# Antibody Fv design against a betaproteobacterial integrase

The target is a site-specific integrase from Betaproteobacteria, possibly just one domain of it.

Target sequence: MTPLRQQMVDAMQVRGLAVRTQQTYVDALARMAKYYGRSPAQLDAAQIEAYMLHLSKDLRRSFSTINQVSSASRFLFRHVLD

Starting Fv: VH: EVKLEESGGGLVQPGGSMKLSCAASGFNLSPTSIDWVRQSPEKGLEWVAEIKGKENNNAIHYAESVKGRFTVSRDDSKSSVYLQMNSLRAEDTGIYYCSGPAGYYWGQGTLVTVSA VL: QVVLTQSPGIMSASPGEKVTITCSASSSVDSMYWFQQKPGTSPKLWIYSTSNLVSGVPARFRGSGSGTSYSLTISRMEAEDAATYYCQQQYSYPETFGGGTKLEIK

In silico complex, binder last:
């Protein structure tokens, strides 16, 4: 477990997020990080948006799945990274 | 930052050949689809070809107008996509862009002129 | 293949006017993409998946539609909105663009 992942989990637990939601956010950010070969903390808004378009166009993922990326990213930048 | 850069355009005679390159930086090209799109005053924007990423078995699709004459390929180790254009015609003249995913990033384009 | 017909081909609008550009598909698609292009520049993705504004696109823009009928609307025309707008379907191969709508400021 990376330090960033632990910070993310801690922030979610303090705020009372459901366990399923916590796993969903961690998994979404991990897959995005793998796509770029970089920590989610190093990505900007444009890169996150481009990844969501990749999920839609290339992988045909549902709106719900794509929205998880958006939600997890907002949580990360608002509550974990400032 | 993410960047797409086209190169290889220029002047060529009808029936000639030309190879365009699209260099990607700032992201992992391997899972990502890249499209070739061209533009001319007569036809506006015209989709030319797409090569999918590794997760879609690098599947390739062509516009009917170029099928059999153009070949798209990719070299993920060089973060590059290529467009080999053969049997060029005057109507192939235009600015050629590489773009993706889903049109989010575009290069600045490279001009191809097919003229006797 | 899916043919996209944009209407009008060219139009002018005064500042503050509502603008609607339409894109009609010859057969049903699942969504529409819109691009803005100004002279001397590359196209820019403006609206994706029918109704989602790309980050940084002004809130006066709206995309809507389904099936064979899609539109881009500007609630109040601004001078910087003058550009050529293209619709594109990415649903079926070959992917296709509309012919474009040149929007001018009066």
């Amino acid at each position: 477990m990376t330090p960033l992942r632990q910070q993310m989990v801690d922030a979610m637990q303090v705020r009372g997020l459901a366990v399923r939601t916590q796993q969903t956010y961690v998994d979404a950010l991990a897959r995005m990080a793998k796509y770029y070969g970089r920590s989610p903390a190093q990505l900007d808004a444009a890169q996150i948006e481009a990844y969501m378009l990749h999920l839609s166009k290339d992988l045909r993922r549902s709106f719900s799945t794509i929205n998880q990326v958006s939600s997890a990213s907002r949580f990360l930048f608002r509550h974990v990274l400032d | 930052e993410v960047k797409l850069e086209e190169s290889g355009g220029g002047l060529v005679q009808p029936g000639g050949s030309m190879k365009l390159s699209c260099a990607a930086s700032g992201f992992n090209l391997s899972p990502t689809s890249i499209d070739w799109v061209r533009q001319s005053p007569e036809k506006g924007l015209e989709w030319v070809a797409e090569i999918k990423g590794k997760e879609n078995n690098n599947a390739i699709h062509y516009a009917e107008s170029v099928k059999g004459r153009f070949t798209v390929s990719r070299d993920d180790s060089k973060s590059s996509v290529y467009l080999q254009m053969n049997s060029l015609r005057a109507e192939d003249t235009g600015i050629y862009y590489c773009s993706g995913p889903a049109g989010y990033y575009w290069g600045q384009g490279t001009l191809v002129t097919v003229s006797a | 293949q899916v043919v996209l017909t944009q209407s009008p081909g060219i139009m002018s609008a005064s500042p503050g006017e509502k603008v609607t550009i339409t894109c009609s598909a010859s057969s049903s698609v699942d969504s529409m993409y819109w691009f803005q292009q100004k002279p001397g520049t590359s196209p820019k993705l403006w609206i994706y998946s029918t109704s989602n504004l790309v980050s940084g696109v002004p809130a006066r823009f709206r995309g809507s539609g389904s099936g064979t009928s899609y539109s881009l609307t500007i609630s109040r025309m601004e001078a910087e909105d003058a550009a050529t707008y293209y619709c594109q379907q990415q649903y079926s191969y070959p992917e296709t663009f509309g012919g474009g709508t040149k929007l001018e400021i009066k």

The site is mostly helical. The starting Fv covered the target's Tyr35 and Tyr36, a face running from Ala46 through Glu49, Ala50 and Leu53 to His54, and a largely charged stretch from Lys57 to Arg60. Numbering is sequential along each chain. Binder residues are marked VH or VL, and unmarked residues belong to the target.

All structures and effects on binding described here were computed, not measured.

## The VH loops and the helical face

The first variant changed VH proline 101 to leucine, at a CDR3 position resting against Ala50 and His54. The swap was predicted to improve binding, and the variant became the best design so far. Leucine kept both partners, although salt bridges from VH Lys52 to Asp58 and from VL Asp30 to Arg60 disappeared. A longer, more flexible nonpolar side chain probably filled this spot better.

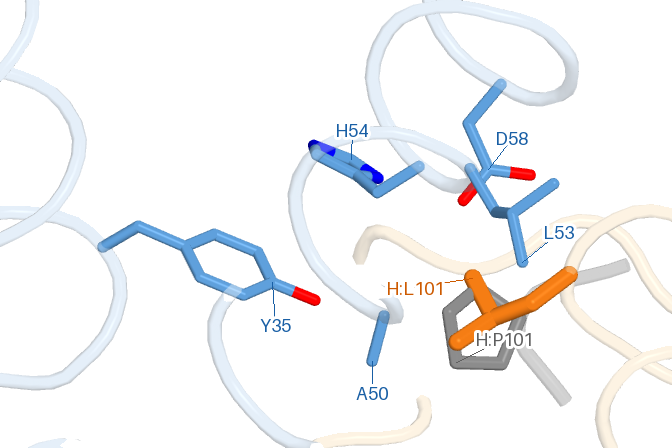
VH proline 101 to leucine near Ala50 and His54, with the old side chain gray, the new one orange and target residues blue. Only one of the repeated predictions is pictured each time, with dashes for its possible hydrogen bonds; a bond that most other predictions lack is treated as absent in the text.

Next came VH threonine 32 to tyrosine, where the threonine only grazed Asp58. This left a weaker predicted binder and was dropped. The tyrosine hydrogen-bonded to Tyr35 and lay against His54 and Asp58, and VL gained contacts with Met52 and Phe63, while VH Glu55 lost Leu59. The bulky ring may have shifted the Fv out of a better fit.

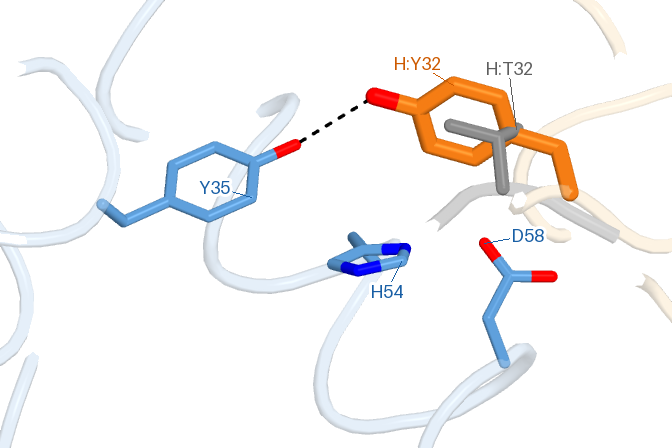
VH threonine 32 to tyrosine, with target Tyr35, His54 and Asp58.

One variant combined VH aspartate 35 to tryptophan, VH tyrosine 104 to lysine and VL serine 55 to isoleucine. The aspartate had formed a salt bridge with Lys57, and the serine a backbone hydrogen bond to Glu49. The tyrosine had covered Glu49, Ala50 and Leu53, hydrogen-bonding to Glu49 and the Ala46 backbone. Together the swaps impaired modelled binding. Tryptophan leaned on Lys57 without pairing its charge, lysine bridged to Glu49 and touched Leu53, and isoleucine kept the backbone bond while contacting Ala45 and Glu49. This variant alone could not apportion the loss.

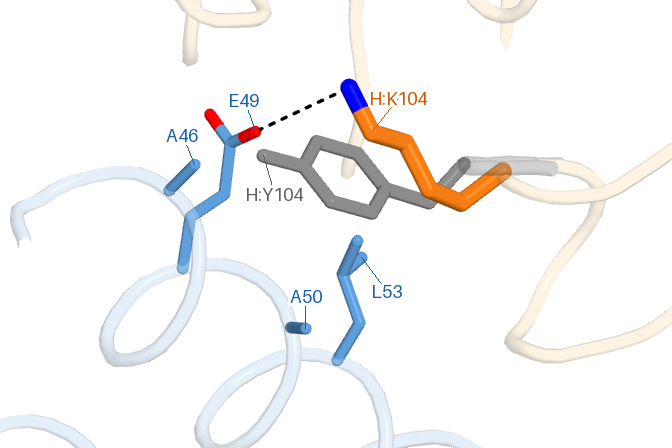
VH tyrosine 104 to lysine, with target Ala46, Glu49, Ala50 and Leu53.

VH leucine 101 to aspartate put a charge where leucine met Ala50 and His54. The prediction was a large downgrade, and the complex could not be modelled with confidence. Burying a carboxylate against a largely nonpolar patch would be costly, which may be why.

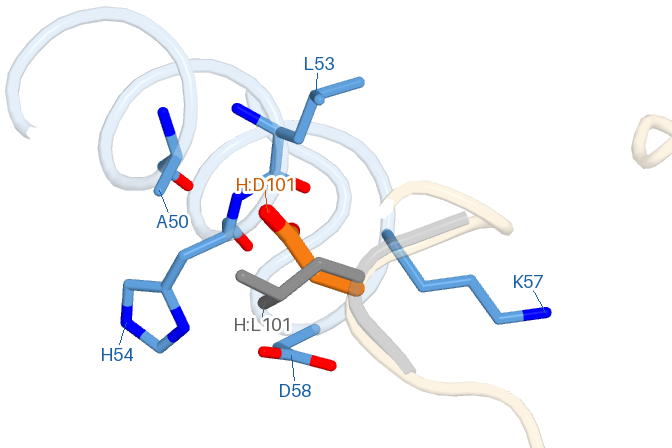
VH leucine 101 to aspartate, laid onto the earlier pose, with target Ala50, Leu53, His54, Lys57 and Asp58.

VH tyrosine 104 to lysine was then tried alone, replacing the ring that spanned Ala46 to Leu53. It worsened predicted binding. Lysine again paired with Glu49 and touched Leu53, but gave up Ala46 and Ala50. VL gained contacts with Met52 and Phe63, and VH Glu55 lost Leu59. A salt bridge apparently could not replace a broad ring with a hydrogen-bonding hydroxyl.

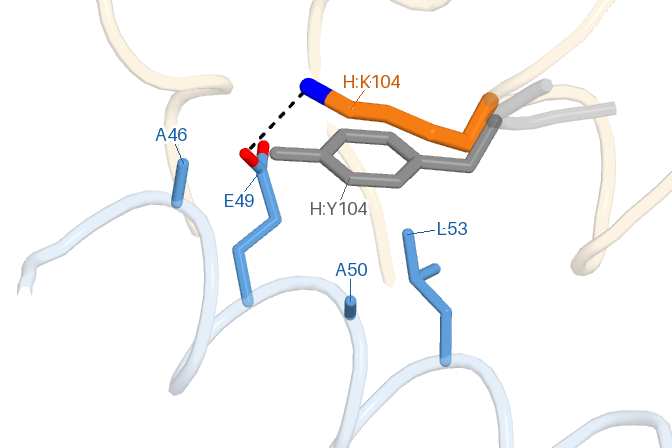
VH tyrosine 104 to lysine as a single swap, with target Ala46, Glu49, Ala50 and Leu53.

Another variant changed VH asparagine 56 to glycine, VH leucine 101 to glutamate and VH tyrosine 105 to threonine. These residues had, respectively, bonded to the Asp58 backbone, sat against Ala50 and His54, and brushed Ala50. The result was a weaker predicted binder, docked in a different pose. Glycine now lay near Tyr35 and Tyr36, glutamate met Leu59, and threonine had no consistent partner. The move fitted the idea that the Ala50 patch disfavors acids, though any of the swaps could have contributed.

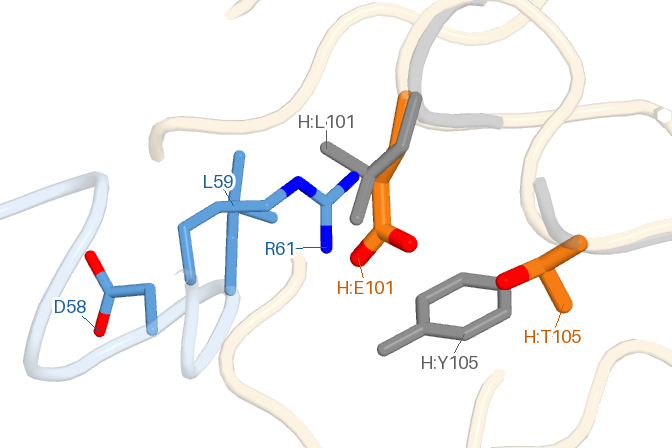
VH leucine 101 to glutamate and VH tyrosine 105 to threonine, with the old binder laid onto the new pose beside target Asp58, Leu59 and Arg61.

VH alanine 102 to aspartate was combined with VL tyrosine 48 to lysine and VL leucine 53 to tyrosine. The alanine had touched Lys57, the framework tyrosine had covered Glu49 and Leu53, and the leucine had just reached Glu49. This set severely impaired computed binding. The aspartate lay against Leu53 and Lys57, close to the like charge of Asp58, while both new VL residues only skimmed Glu49. Repulsion and lost aromatic packing were both plausible causes.

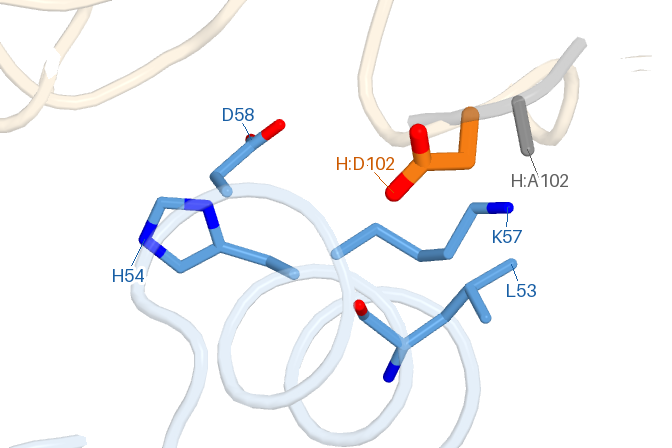
VH alanine 102 to aspartate, with the old binder laid onto the new pose beside target Leu53, His54, Lys57 and Asp58.

VH tyrosine 105 to arginine altered a residue in only light contact with Ala50. It was a large downgrade to predicted binding. Arginine found no lasting partner. So small a lost contact hardly explained the drop, and the tyrosine may have helped support the CDR3 loop.

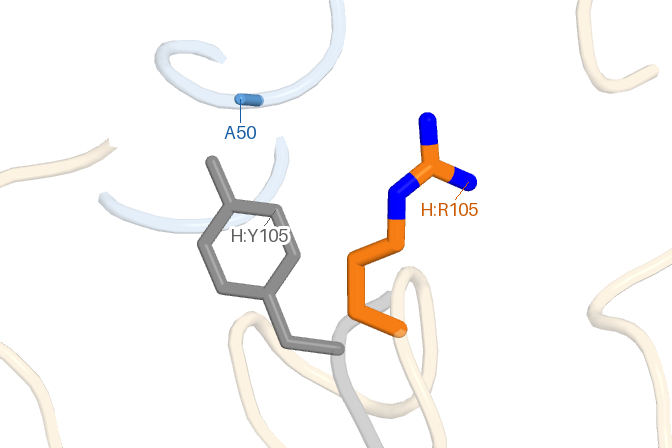
VH tyrosine 105 to arginine, with target Ala50.

The next variant carried VH serine 33 to tyrosine, VH aspartate 35 to glutamate and VH leucine 101 to tyrosine. Serine had held Asp58 with two hydrogen bonds, aspartate had paired with Lys57, and leucine had met Ala50 and His54. Predicted binding became far worse. VH Tyr33 touched Lys57 but kept only the backbone bond to Asp58, and VH Glu35 lost the salt bridge. VH Tyr101 retained leucine's partners and added packing and a hydrogen bond with Tyr35. Crowding or the lost polar bonds may have outweighed those additions.

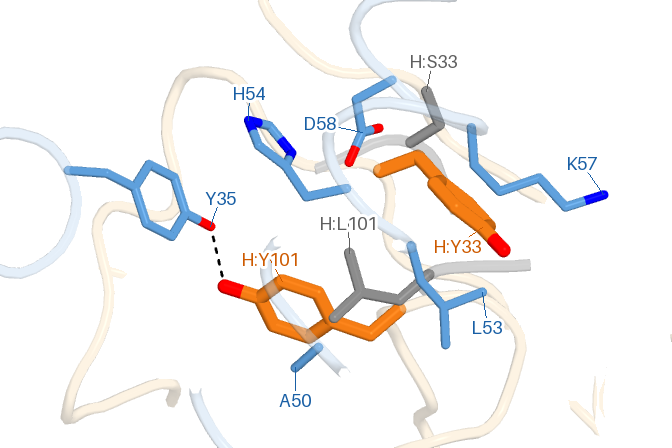
VH leucine 101 to tyrosine and VH serine 33 to tyrosine, with target Tyr35, Ala50, His54, Lys57 and Asp58.

VH leucine 101 to alanine shortened the side chain facing Ala50 and His54. It gave a weaker predicted binder, so leucine stayed. Alanine only grazed Ala50, Leu53 and Asp58, while new hydrogen bonds joined VH Tyr105 to Tyr36 and VL Tyr48 to Glu49. The position seemed to need bulk as well as nonpolar character.

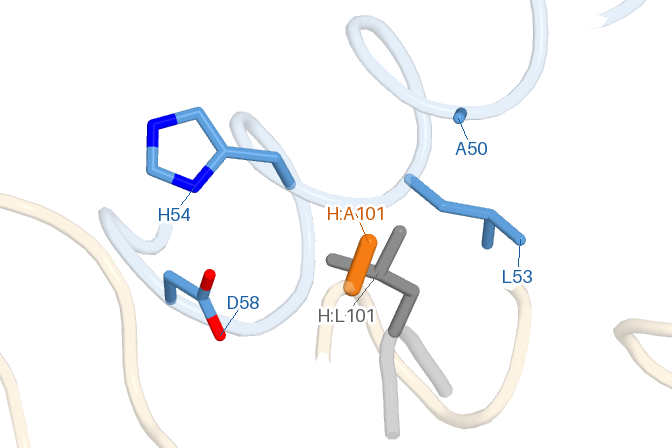
VH leucine 101 to alanine, with target Ala50, Leu53, His54 and Asp58.

## In and around the charged stretch

VL glutamate 95 to tyrosine replaced a CDR3 residue that formed a salt bridge with Lys57. The swap improved modelled binding and joined VH Leu101 in the best design so far. Tyrosine made no persistent target contact, so the contacts did not explain the gain. The starting Fv had also aimed VH Asp35 and VH Glu50 at Lys57, and a third acid may have been surplus.

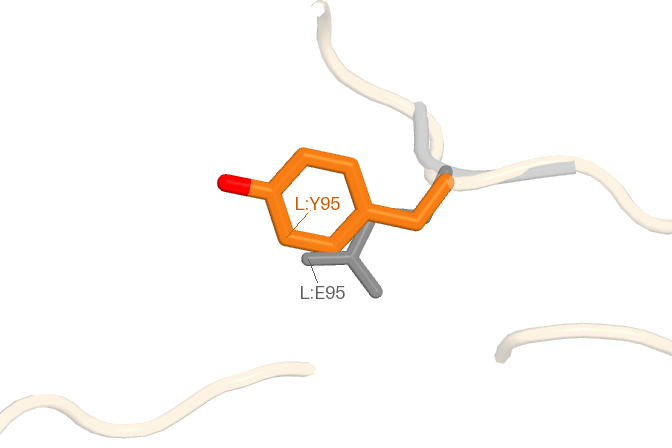
VL glutamate 95 to tyrosine, with the old binder laid onto the new pose and no target residue near enough to draw.

VH serine 30 to glycine changed a CDR1 residue with no regular target contact. It proved a predicted downgrade and was not kept. Glycine made no such contact either, so the cause was unclear, though it might have loosened the loop.

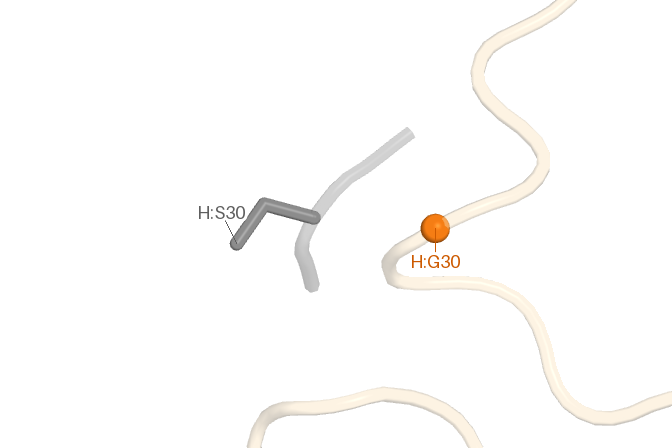
VH serine 30 to glycine, with no target residue near enough to draw.

VH lysine 52 to arginine, VH asparagine 56 to aspartate and VH glycine 103 to alanine came together. Only the asparagine had a stable contact, a hydrogen bond to the Asp58 backbone. The combination improved predicted binding, and all three swaps entered the best design so far. Arginine hydrogen-bonded to the backbones of Lys57 and Asp58, despite lying near the positive Arg60, and aspartate formed a salt bridge with Arg60. Alanine stayed clear of the target, and VL Gln90 lost its packing against Lys57. The new CDR2 bonds were a plausible cause, but no swap was tested alone.

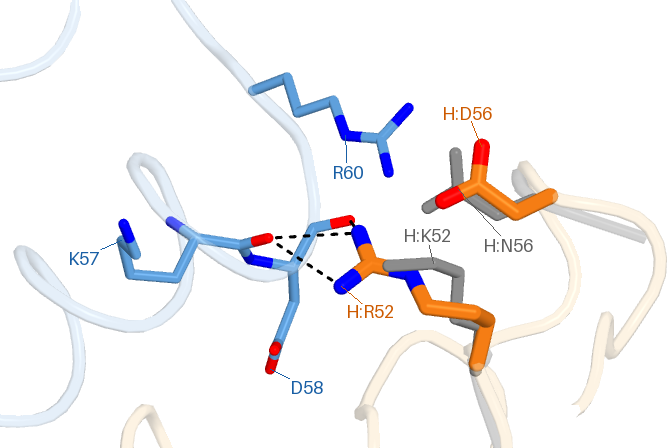
VH lysine 52 to arginine and VH asparagine 56 to aspartate, with target Lys57, Asp58 and Arg60.

## The VL side and the rim

VL tyrosine 33 to histidine replaced a ring that brushed Leu53 and Lys57. Predicted binding was about equal, and the swap was not adopted. Histidine had no steady partner. Elsewhere VL Tyr48 bonded to Glu49, VL Gln90 and VL Tyr95 engaged Lys57, and VL Ser55 lost Ala45. The old ring's light contacts were probably dispensable.

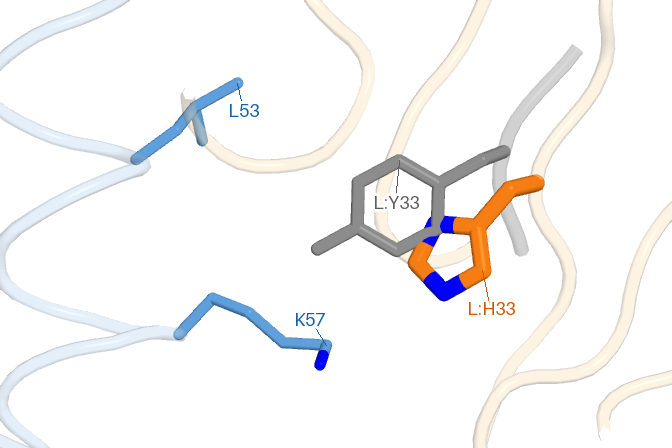
VL tyrosine 33 to histidine, with target Leu53 and Lys57.

VL serine 49 to arginine lengthened a residue that just reached Leu53. It had little effect on computed binding, and serine stayed. Arginine skimmed Leu53 and Ser56, and VL Gln90 regained its packing against Lys57. The new charge found no acidic partner, which may explain the lack of gain.

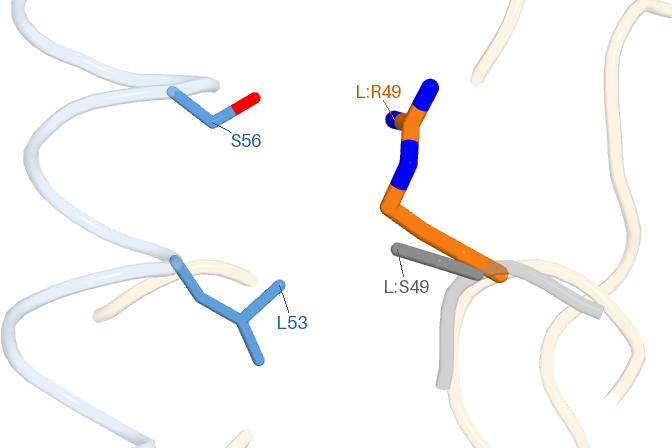
VL serine 49 to arginine, with target Leu53 and Ser56.

A further variant joined VH leucine 101 to alanine, VL tyrosine 33 to glutamate and VL tyrosine 48 to lysine. The leucine now contacted Tyr35, Ala50 and His54, VL Tyr33 grazed Leu53 and Lys57, and VL Tyr48 rested on Leu53. This was a large predicted downgrade, with no reliable docking. The alanine swap had already been unfavorable alone, and replacing two rings near Leu53 with charges may have compounded it.

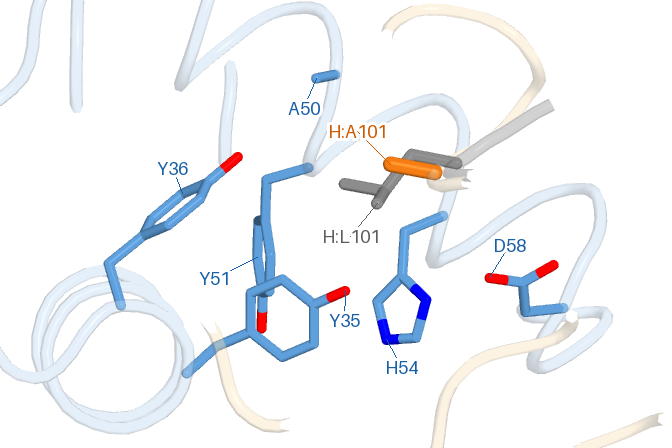
VH leucine 101 to alanine, laid onto the earlier pose, with target Tyr35, Tyr36, Ala50, Tyr51, His54 and Asp58.

VL valine 54 to arginine changed a residue at the fringe of Glu49. It left predicted binding essentially alone and was not kept. Arginine remained in glancing contact without forming a salt bridge. VH Asp56 also lost its bridge to Arg60, suggesting that this pair was not essential.

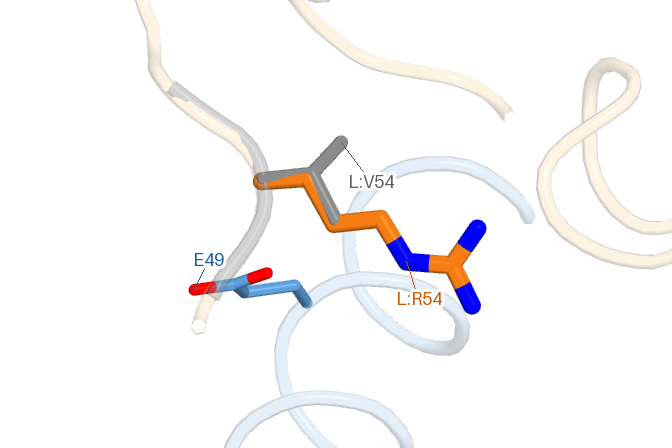
VL valine 54 to arginine, with target Glu49.

VH aspartate 56 to glutamate lengthened the acid paired with Arg60. It gave an equally good predicted binder, so aspartate stayed. Glutamate kept the salt bridge, presumably because the flexible arginine could accommodate either length.

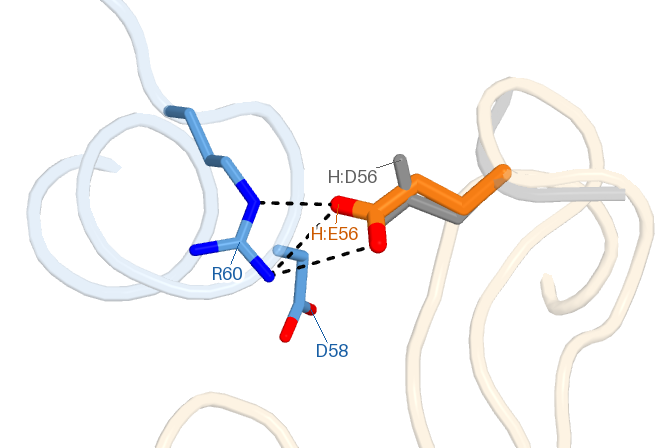
VH aspartate 56 to glutamate, with target Asp58 and Arg60.

## The interface as a whole

The best design overall carried VH Arg52, Asp56, Leu101 and Ala103, plus VL Tyr95. Its predicted binding was far better than that of the starting Fv, and its interface was modelled with confidence.

Final Fv: VH: EVKLEESGGGLVQPGGSMKLSCAASGFNLSPTSIDWVRQSPEKGLEWVAEIRGKEDNNAIHYAESVKGRFTVSRDDSKSSVYLQMNSLRAEDTGIYYCSGLAAYYWGQGTLVTVSA VL: QVVLTQSPGIMSASPGEKVTITCSASSSVDSMYWFQQKPGTSPKLWIYSTSNLVSGVPARFRGSGSGTSYSLTISRMEAEDAATYYCQQQYSYPYTFGGGTKLEIK

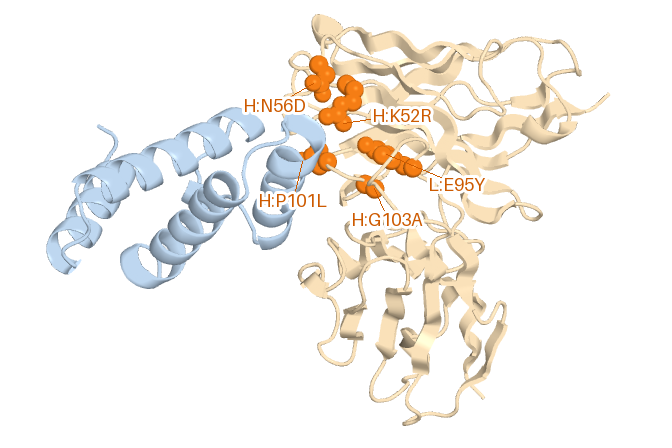
The final complex, with the target pale blue, the binder pale orange and side chains that differ from the start as orange spheres.

The predictions favored nonpolar cover for the helical face. VH 101 did best as leucine against Tyr35, Ala50 and His54, and VH 104 as tyrosine across Ala46, Glu49, Ala50 and Leu53. VH Tyr105 mattered despite its modest contact. VH Ala102 and VL Tyr48 covered Leu53, though neither was varied alone, and VH Phe27, Pro31 and Thr32 met Tyr35.

Toward the loop, the favored design used polar side chains: VH Ser33 bonded to Asp58, VH Arg52 held the Lys57 and Asp58 backbones, and either acid at VH 56 paired with Arg60. Salt bridges to Lys57 were absent from the final interface, and tyrosine was preferred to glutamate at VL 95. VL 33, 49 and 54 tolerated the single swaps tried there.

The predictions argued against charges in VH CDR3, alanine at VH 101, a bulky ring at VH 32 and glycine at VH 30. Extra contacts or a new salt bridge did not by themselves make a better predicted binder.